The target is a fimbria/pilus periplasmic chaperone from Enterobacteriaceae: MRSYRLLSVFSKRILSGRRVYLILFLLARPAFAVVNVEGTRVIFNSGESVSSVNLINSGEMPALVQLWFDKGDILAAPESSKTPLIAIPPVFRLQPGELRDIKLQLVSRDKLPRDRETLYWLNIYQVPPNTLSQGAAKRVILPLRLRMKVFIRPASIFRPDETDGQRLQFRFKDNSRKMIIISNPSPWYMALSTLDVGNENTGGMMLAPGESKEVTLRNVINSAKVQYEVVNDNGSRWKCSGQVNQDTFSSAICS

The starting binder is a nanobody (VHH) of 119 residues: QLQLVESGGGLVQPGGSLRLSCEASGFTVKRSMTGWYRQAPGKQRELVAFIFFGGPIFYADSVKGRFTISRDNAKNTVYLQMNSLRPEDTAIYYCAAFRLPVTRTVDYWGKGTPVTVSS

In silico complex, binder last:
Amino acid sequence: MRSYRLLSVFSKRILSGRRVYLILFLLARPAFAVVNVEGTRVIFNSGESVSSVNLINSGEMPALVQLWFDKGDILAAPESSKTPLIAIPPVFRLQPGELRDIKLQLVSRDKLPRDRETLYWLNIYQVPPNTLSQGAAKRVILPLRLRMKVFIRPASIFRPDETDGQRLQFRFKDNSRKMIIISNPSPWYMALSTLDVGNENTGGMMLAPGESKEVTLRNVINSAKVQYEVVNDNGSRWKCSGQVNQDTFSSAICS
Amino acid sequence: QLQLVESGGGLVQPGGSLRLSCEASGFTVKRSMTGWYRQAPGKQRELVAFIFFGGPIFYADSVKGRFTISRDNAKNTVYLQMNSLRPEDTAIYYCAAFRLPVTRTVDYWGKGTPVTVSS
């Protein structure tokens, strides 16, 4: 299943009657535009009104790209979402190998909360211009859509550090120890790439400012140890560890 | 059930004009990306003109200033006005649409309308 062992067939170059191997490998080529974005999130700290994203087309075909923002509804059309954000330019063509910086403008903070982070989403929607022959017209080829978090911080909120990741609070919901409650009393969104309780991996999650979530454990856990990782502004992770208390909320230590 | 039907192609002299129409049924062009592609004999299909979600427009360099894409939401139709036609504009012209349905994005193509520009 690891057919991508870095083309060991190239180093195998056994040309003594192995022409079949070479011919077979020439059939495996990608056929799509593949627009990628550098980074996983955009942050507008206090006083910032401009940011950017880098887009690259790493595929072999040109791509048409449209950018728009939404409030978290992935089904919202570009014209139906009202956000204070614009992309400049909002539509364009990316040639194969082309890298382009796109300006993101925050036009107003006036209607945003002054005591907590606000979250919007940048949509990066691509349609390959040369994707179908007539024979392929019977097959549906889905355009790629990427969604990227955009955080806006008011003046009262500084960039968080790992000690702010320690502010998440944990307890068991009841004596069964089959549910834990996780609370985010901080003014930031807390994106967890991992959350482990004892020997159980519950996966990643995100908690909005002031949000509490219940997590149901599938298995009997071997300990009340909690471990999680918070994704920071740069896409790196703070590693956090602590205990889940029975009757009171507890916190972790992050590094 | 979901269809795109092109019309308006034909034979025209260099420097002439044609207006292509693409009528959609089963969905609305207003809430779609829609556009025109063309394929000349022996060549790959290429983008001509495109309307993105919400109305922004793109033209290929080879047709910019000569062709105009538009849509009529009341008739659920997309148009391509082709002016100052050249022999290299000879191709089969296809209409395409792309939507954001509830569960996935889907694309549709018409059958094409031939355009011949000959002196």
């Amino acid at each position: 299943m690891r057919s991508y062992r870095l083309l060991s067939v190239f180093s195998k170059r056994i040309l003594s009657g192995r022409r079949v191997y070479l011919i077979l490998f020439l059939l495996a080529r990608p056929a799509f535009a593949v627009v990628n974005v550098e980074g996983t999130r955009v942050i507008f700290n206090s006083g910032e009104s401009v940011s950017s994203v880098n887009l690259i087309n790493s595929g072999e075909m040109p791509a048409l790209v449209q950018l728009w923002f939404d409030k978290g509804d992935i089904l919202a059309a570009p014209e139906s979402s009202k956000t204070p954000l614009i992309a400049i330019p909002p539509v364009f063509r990316l040639q194969p190998g082309e890298l382009r910086d796109i300006k993101l403008q925050l036009v107003s903070r006036d209607k945003l909360p002054r005591d907590r982070e606000t979250l919007y989403w940048l949509n990066i929607y691509q349609v390959p211009p040369n994707t179908l022959s007539q024979g392929a017209a019977k097959r549906v080829i889905l355009p790629l859509r990427l969604r990227m978090k955009v955080f806006i911080r008011p003046a009262s909120i500084f960039r968080p550090d790992e000690t702010d990741g320690q502010r998440l609070q944990f307890r068991f919901k009841d004596n069964s120890r089959k549910m834990i409650i996780i609370s985010n009393p901080s003014p930031w969104y807390m994106a967890l790439s991992t959350l482990d309780v004892g020997n159980e991996n519950t996966g990643g999650m995100m908690l909005a400012p002031g949000e509490s979530k219940e997590v149901t454990l599938r298995n009997v856990i071997n300990s009340a140890k909690v471990q999680y990782e918070v994704v920071n502004d740069n896409g790196s992770r703070w590693k956090c560890s602590g205990q889940v208390n029975q009757d009171t909320f507890s916190s972790a230590i992050c590094s | 059930q979901l269809q795109l039907v092109e019309s308006g192609g034909g034979l025209v002299q260099p420097g002439g004009s044609l207006r292509l129409s693409c009528e959609a049924s089963g969905f609305t062009v207003k809430r779609s990306m829609t556009g025109w592609y063309r394929q000349a004999p022996g060549k790959q299909r290429e983008l001509v003109a495109f309307i993105f979600f919400g109305g922004p427009i793109f033209y290929a360099d080879s047709v910019k200033g000569r062709f105009t894409i538009s849509r009529d939401n009341a008739k659920n139709t997309v148009y391509l006005q082709m002016n100052s036609l050249r022999p290299e504009d000879t191709a089969i012209y296809y209409c395409a649409a792309f939507r954001l349905p509830v569960t996935r994005t889907v694309d549709y193509w018409g059958k094409g309308t031939p355009v011949t520009v000959s002196s």

Residues are numbered sequentially along each chain, not by an antibody scheme. Every structure and every effect on binding described here comes from computational prediction, not from measurement.

The site is built on the target's strand residues L64, Q66, W68, V91, R93, Y125 and R145, bordered by loops that include I74 to E79 and V127 to S133. In the starting design, the binder's CDR2 lays F50, F52, F53, P56 and F58 across the strands, and the backbone of F53 forms a hydrogen bond with target Q66. M33 of CDR1, with F98 and L100 of CDR3, covers the area around target Y125 and V127, while framework residues meet target P129 and L132. Each mutant is compared with the reference, the best design so far, which at first is the starting nanobody.

## Mutant 1: L100V

L100, in CDR3, rests against the rings of target W68 and Y125. Shortening it to valine is predicted to impair binding. Valine still reaches both rings, but binder M33 loses contact with target V127, and binder L47 with target P129. The shorter, β-branched side chain may keep its partners only by seating the binder a little differently. Leucine stays.

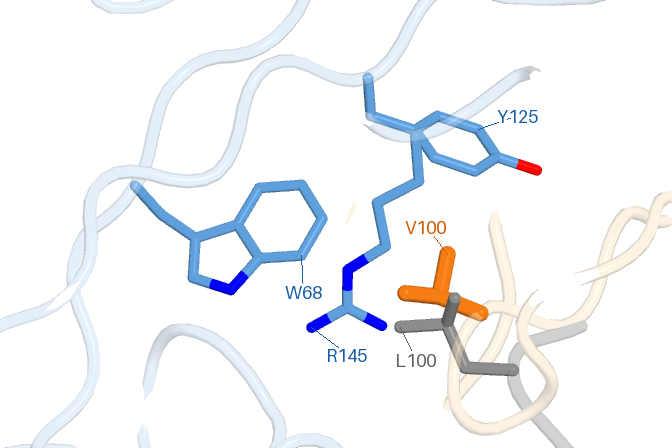
L100V beside target W68, Y125 and R145, with the old side chain in gray, the new one in orange and target residues in blue. Each close-up shows one of several predicted models, with close polar atoms joined by dashes; some don't hold up in repeat predictions, and the text doesn't count them.

## Mutant 2: F52W

The CDR2 residue F52 lies against target L64, Q66 and V91. Tryptophan in its place is expected to hurt binding badly. The mutant cannot be placed reliably on the target, so its contacts are unknown. A plausible reason is that the larger indole finds no room against strands that yield little. The reference is unchanged.

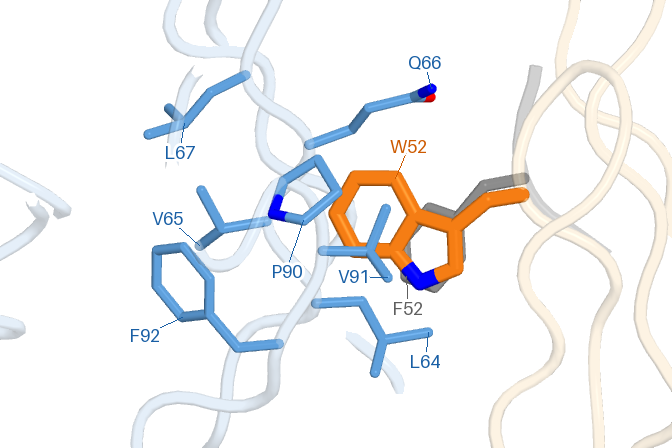
F52W, with the mutant laid onto the reference pose, among target residues including L64, Q66 and V91.

## Mutant 3: D107S

This mutation removes a negative charge from CDR3, at a position with no stable contact with the target. Predicted binding stays about the same. The serine only grazes target V140 and I141, which suggests a peripheral position where the charge matters little. The mutation is not carried forward.

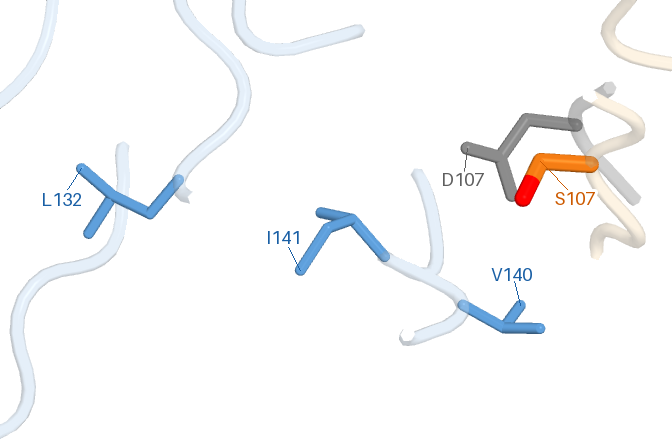
D107S with target L132, V140 and I141.

## Mutant 4: F98N

F98 of CDR3 sets its ring against target V127, and here it becomes a small, polar asparagine. The change is predicted to impair binding. No dependable pose emerges, but an amide is probably a poor substitute for a phenyl ring next to a nonpolar valine. The reference keeps F98.

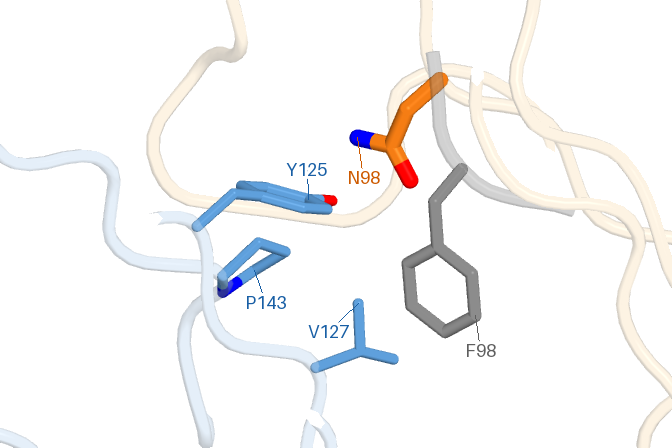
F98N with target Y125, V127 and P143.

## Mutant 5: K30N, F98W and R104G

In the reference, K30 of CDR1 brushes target E79. In CDR3, F98 leans on target V127 and R104 just reaches target L142. Together, the three mutations are expected to hurt binding. The modelled complex is too uncertain to supply new contacts. A bulkier ring, the loss of two positive charges or a looser CDR3 could each be responsible, and none can be singled out. All three are dropped.

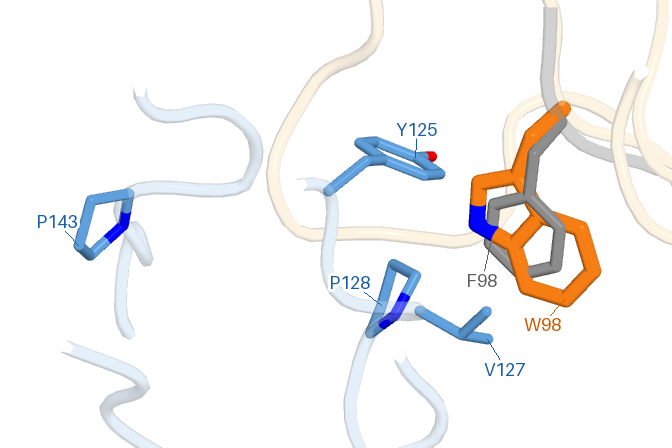
F98W with target Y125, V127, P128 and P143.

## Mutant 6: P101G

P101, in CDR3, makes only glancing contact with target L75. Replacing it with glycine is predicted to improve binding. The glycine lightly touches target L75 and R145, while binder L100 loses its contact with target Y125. These contacts hardly explain the gain. Proline restricts the backbone and lacks an amide hydrogen, so glycine may let the loop settle into a more suitable shape. This mutant becomes the reference.

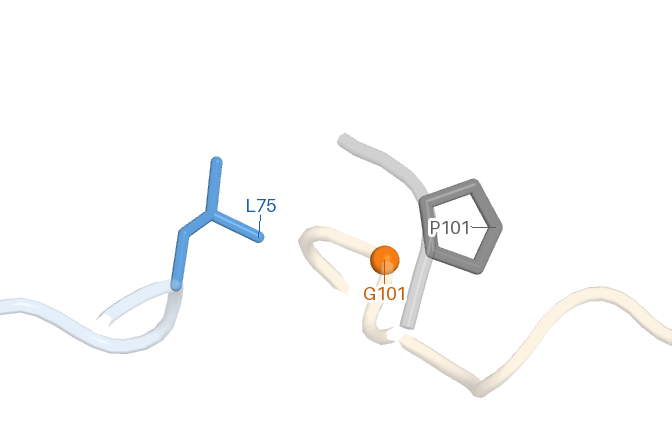
P101G next to target L75.

## Mutant 7: G54L

G54 of CDR2 sits just within reach of target E79. A leucine here is predicted to impair binding severely. With no trustworthy pose, the cause can only be inferred: there may be little space for a side chain beside the target's P78 and E79, or CDR2 may need backbone angles that glycine adopts most easily. G54 is retained.

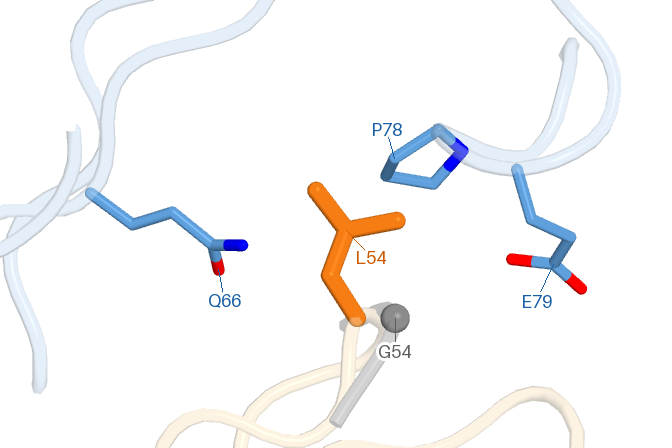
G54L with target Q66, P78 and E79.

## Mutant 8: T105D

In the current reference, T105 of CDR3 lies against target Y125 and P143. Mutation to aspartate is expected to help binding. D105 keeps the contact with Y125, gives up P143 and forms a salt bridge with target R145, and binder L100 now rests against that arginine too. The likely benefit is a carboxylate paired with the arginine's positive charge, with nonpolar contact close by. T105D joins P101G in the reference.

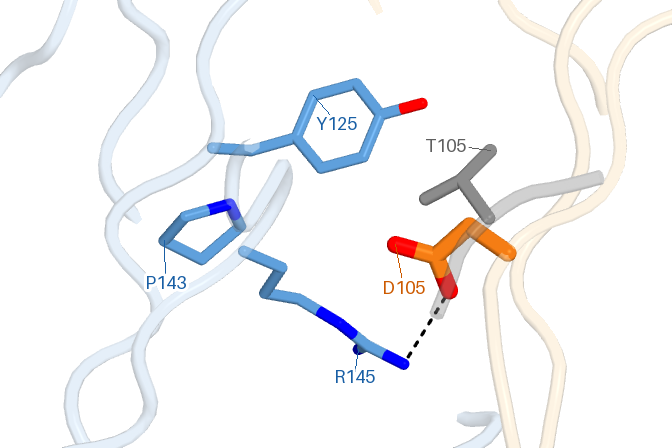
T105D with target Y125, P143 and R145.

## Mutant 9: D105Y

Tyrosine now replaces the CDR3 aspartate that touches target Y125 and pairs with target R145. The prediction is that this greatly impairs binding. Y105 merely skims target I141 and L142, and the salt bridge is gone. Other CDR3 contacts go with it: F98 parts from target P128, L100 from target R145 and V102 from target L75. A large neutral ring appears both to forfeit the charge pair and to unseat the loop. D105 remains.

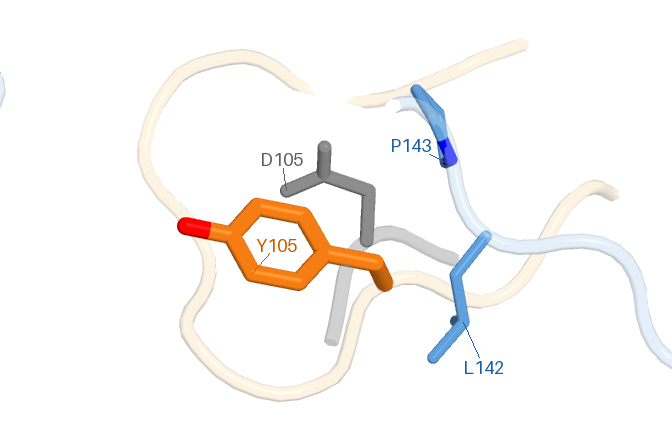
D105Y, with the reference binder laid onto the mutant's pose, near target L142 and P143.

## Mutant 10: G54D

The CDR2 glycine that lightly touches target E79 is changed to aspartate. This is expected to hurt binding a great deal. D54 meets target P78 and forms a hydrogen bond with the backbone of E79, but it also brings its negative charge close to that glutamate's. Elsewhere, binder Q44 gains contact with target L132, and binder F98 loses target P128. Repulsion may contribute, yet neutral leucine also fares very poorly, so the simpler inference is that the position needs glycine's small size or backbone freedom. The mutation is discarded.

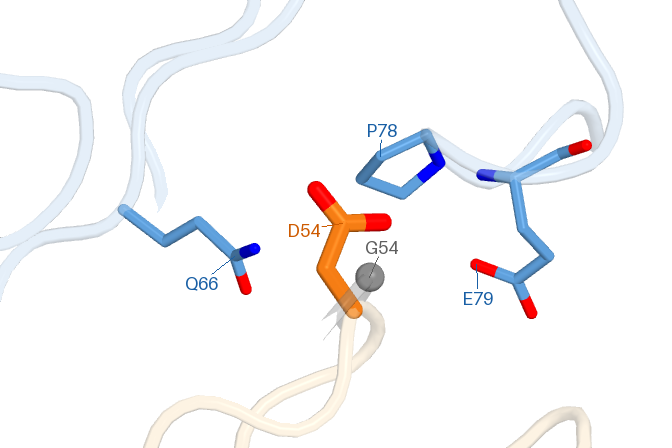
G54D with target Q66, P78 and E79.

## Mutant 11: F52L, T103E and R104P

F52 of CDR2 now contacts target L64, Q66, V91 and V127, whereas T103 and R104 of CDR3 have no lasting partners on the target. The combination is predicted to impair binding. L52 retains only Q66 and V91, E103 finds no stable contact, and P104 lies against target L144. The whole binder shifts: its L47 gains target V127 as its F50 loses it, and its M33 and F53 no longer nestle against target Q66. Proline may reshape CDR3 and move the binder, but the three effects cannot be separated here. The reference stands.

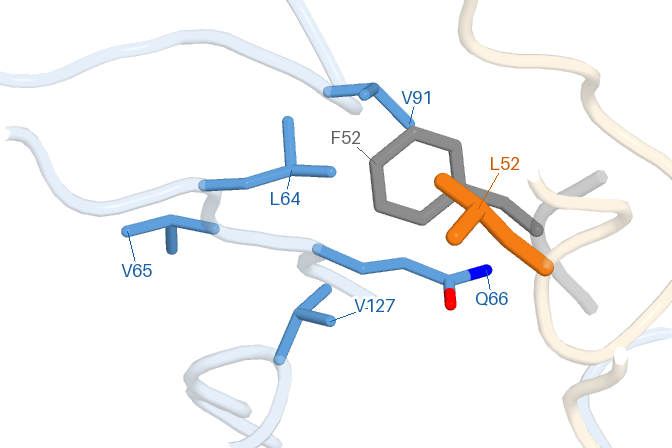
F52L with target L64, V65, Q66, V91 and V127.

## Mutant 12: F98V

In this reference, the ring of F98 in CDR3 rests on target P128. Valine keeps the position nonpolar but makes it smaller, and is expected to hurt binding sharply. No reliable placement of the mutant is found. Taken with F98N, the result suggests that hydrophobicity alone is not enough, and that the reach or flat face of phenylalanine matters. F98 is kept.

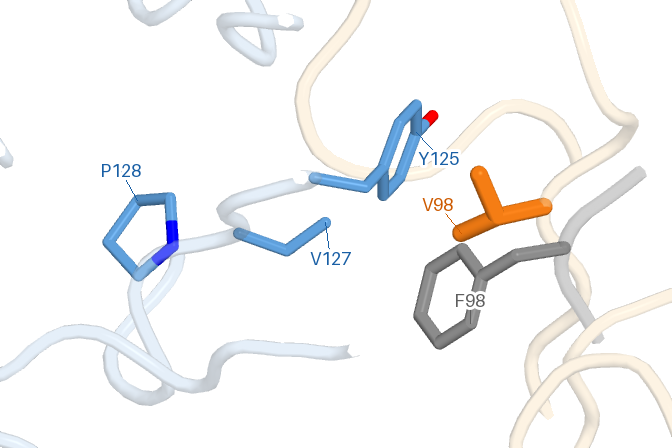
F98V with target Y125, V127 and P128.

## Mutant 13: F52L, F58Y and D107A

Two of these mutations fall in CDR2, where F52 touches target L64, Q66, V91 and V127, and F58 lies along target L64 and R93. D107 of CDR3 has no stable contact. As a set, they are predicted to improve binding.

L52 holds on to Q66 and V91, Y58 keeps the partners of F58, and A107 remains unengaged. Contacts lapse between binder M33 and target Q66, binder F50 and target V127, and binder D105 and target Y125, so the contacts do not account for the gain. The tyrosine hydroxyl may suit the polar surroundings of target R93, but no mutation can take individual credit. Since F52L also occurs in mutant 11, leucine seems at least tolerable, with the outcome depending on what accompanies it. All three mutations enter the reference.

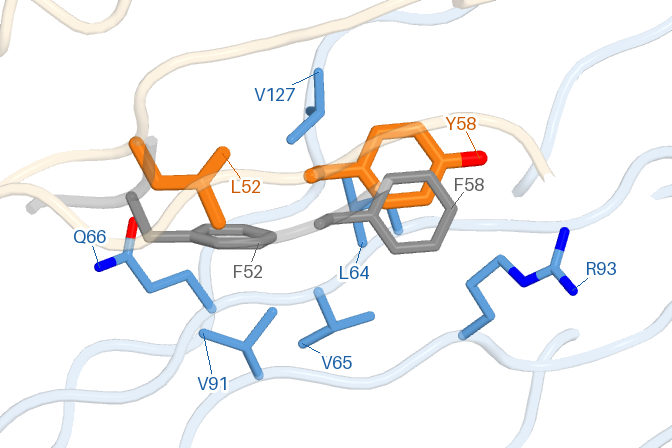
F52L and F58Y among target residues including L64, Q66, V91, R93 and V127.

## Mutant 14: G101Y

In the new reference, the backbone of G101 in CDR3 forms a hydrogen bond with target R145. Introducing tyrosine is expected to hurt binding. The hydrogen bond disappears, and Y101 only brushes target L75 and R145. Binder L100 loses target L75, and binder D105 fits less closely against R145. Glycine thus outperforms both proline and tyrosine, probably because it lets the backbone approach the arginine. G101 stays.

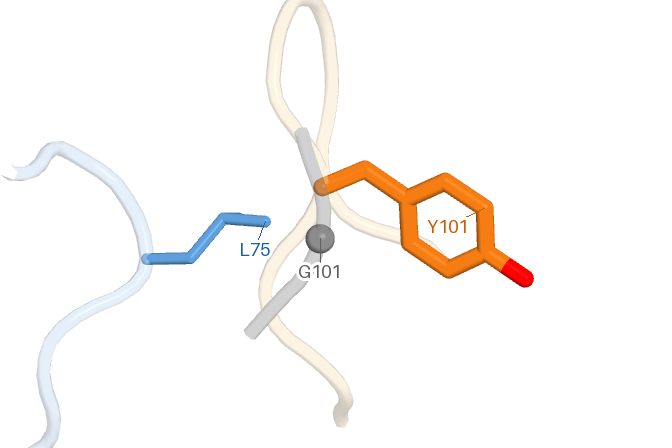
G101Y next to target L75.

## Mutant 15: S32A

S32, in CDR1, has no persistent contact with the target. Removing its hydroxyl is predicted to leave binding essentially unchanged. Alanine makes no stable contact either, so the hydroxyl appears to contribute little to recognition. The reference keeps serine.

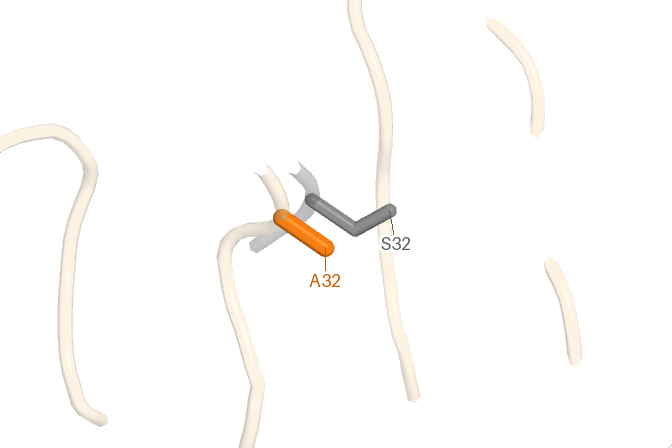
S32A, with no target residue close enough to be drawn.

## The resulting design

The best design overall is mutant 13: QLQLVESGGGLVQPGGSLRLSCEASGFTVKRSMTGWYRQAPGKQRELVAFILFGGPIYYADSVKGRFTISRDNAKNTVYLQMNSLRPEDTAIYYCAAFRLGVTRDVAYWGKGTPVTVSS

It carries F52L, F58Y, P101G, T105D and D107A. Its interface is modelled with confidence, and it is predicted to bind far better than the starting nanobody.

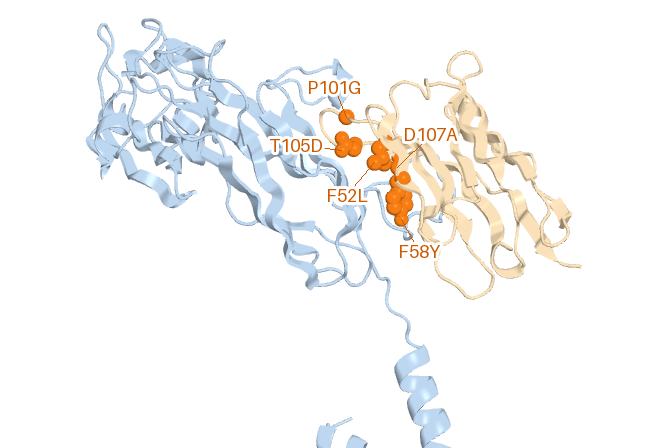
The whole final complex, with the target in pale blue, the binder in pale orange and the side chains that differ from the start as orange spheres.

## What the target favors

The predictions favor a largely nonpolar binding surface with a few well-placed polar contacts. In CDR2, L52 covers target Q66 and V91, Y58 covers target L64 and R93, and F53 meets target W68, P78 and Y125 while its backbone bonds to Q66. Leucine or phenylalanine appears acceptable at binder position 52, and tyrosine or phenylalanine at 58. Glycine is preferred at 54, where the final backbone forms a hydrogen bond with target E79.

In CDR3, the predictions favor phenylalanine at 98, beside target V127 and P128, and leucine at 100, reaching target W68, L75, A77, Y125 and R145. The clearest gains from single mutations gather around target R145: glycine at binder position 101 allows a backbone hydrogen bond to it in the final model, and aspartate at 105 supplies the opposite charge.

Further support comes from binder M33 against target Y125 and V127, from hydrogen bonds linking framework Y37 and R45 to target P128 and N130, and from a salt bridge between framework D61 and target R93. Like F53, these binder residues are not mutated, so their importance is inferred from the model alone. Binder positions 32 and 107 seem indifferent to the small side chains tried.

The changes to avoid in the binder, on these predictions, are tryptophan at 52, added side chains at 54, smaller residues at 98 or 100, proline or a bulky ring at 101, and a large neutral residue in place of the aspartate at 105.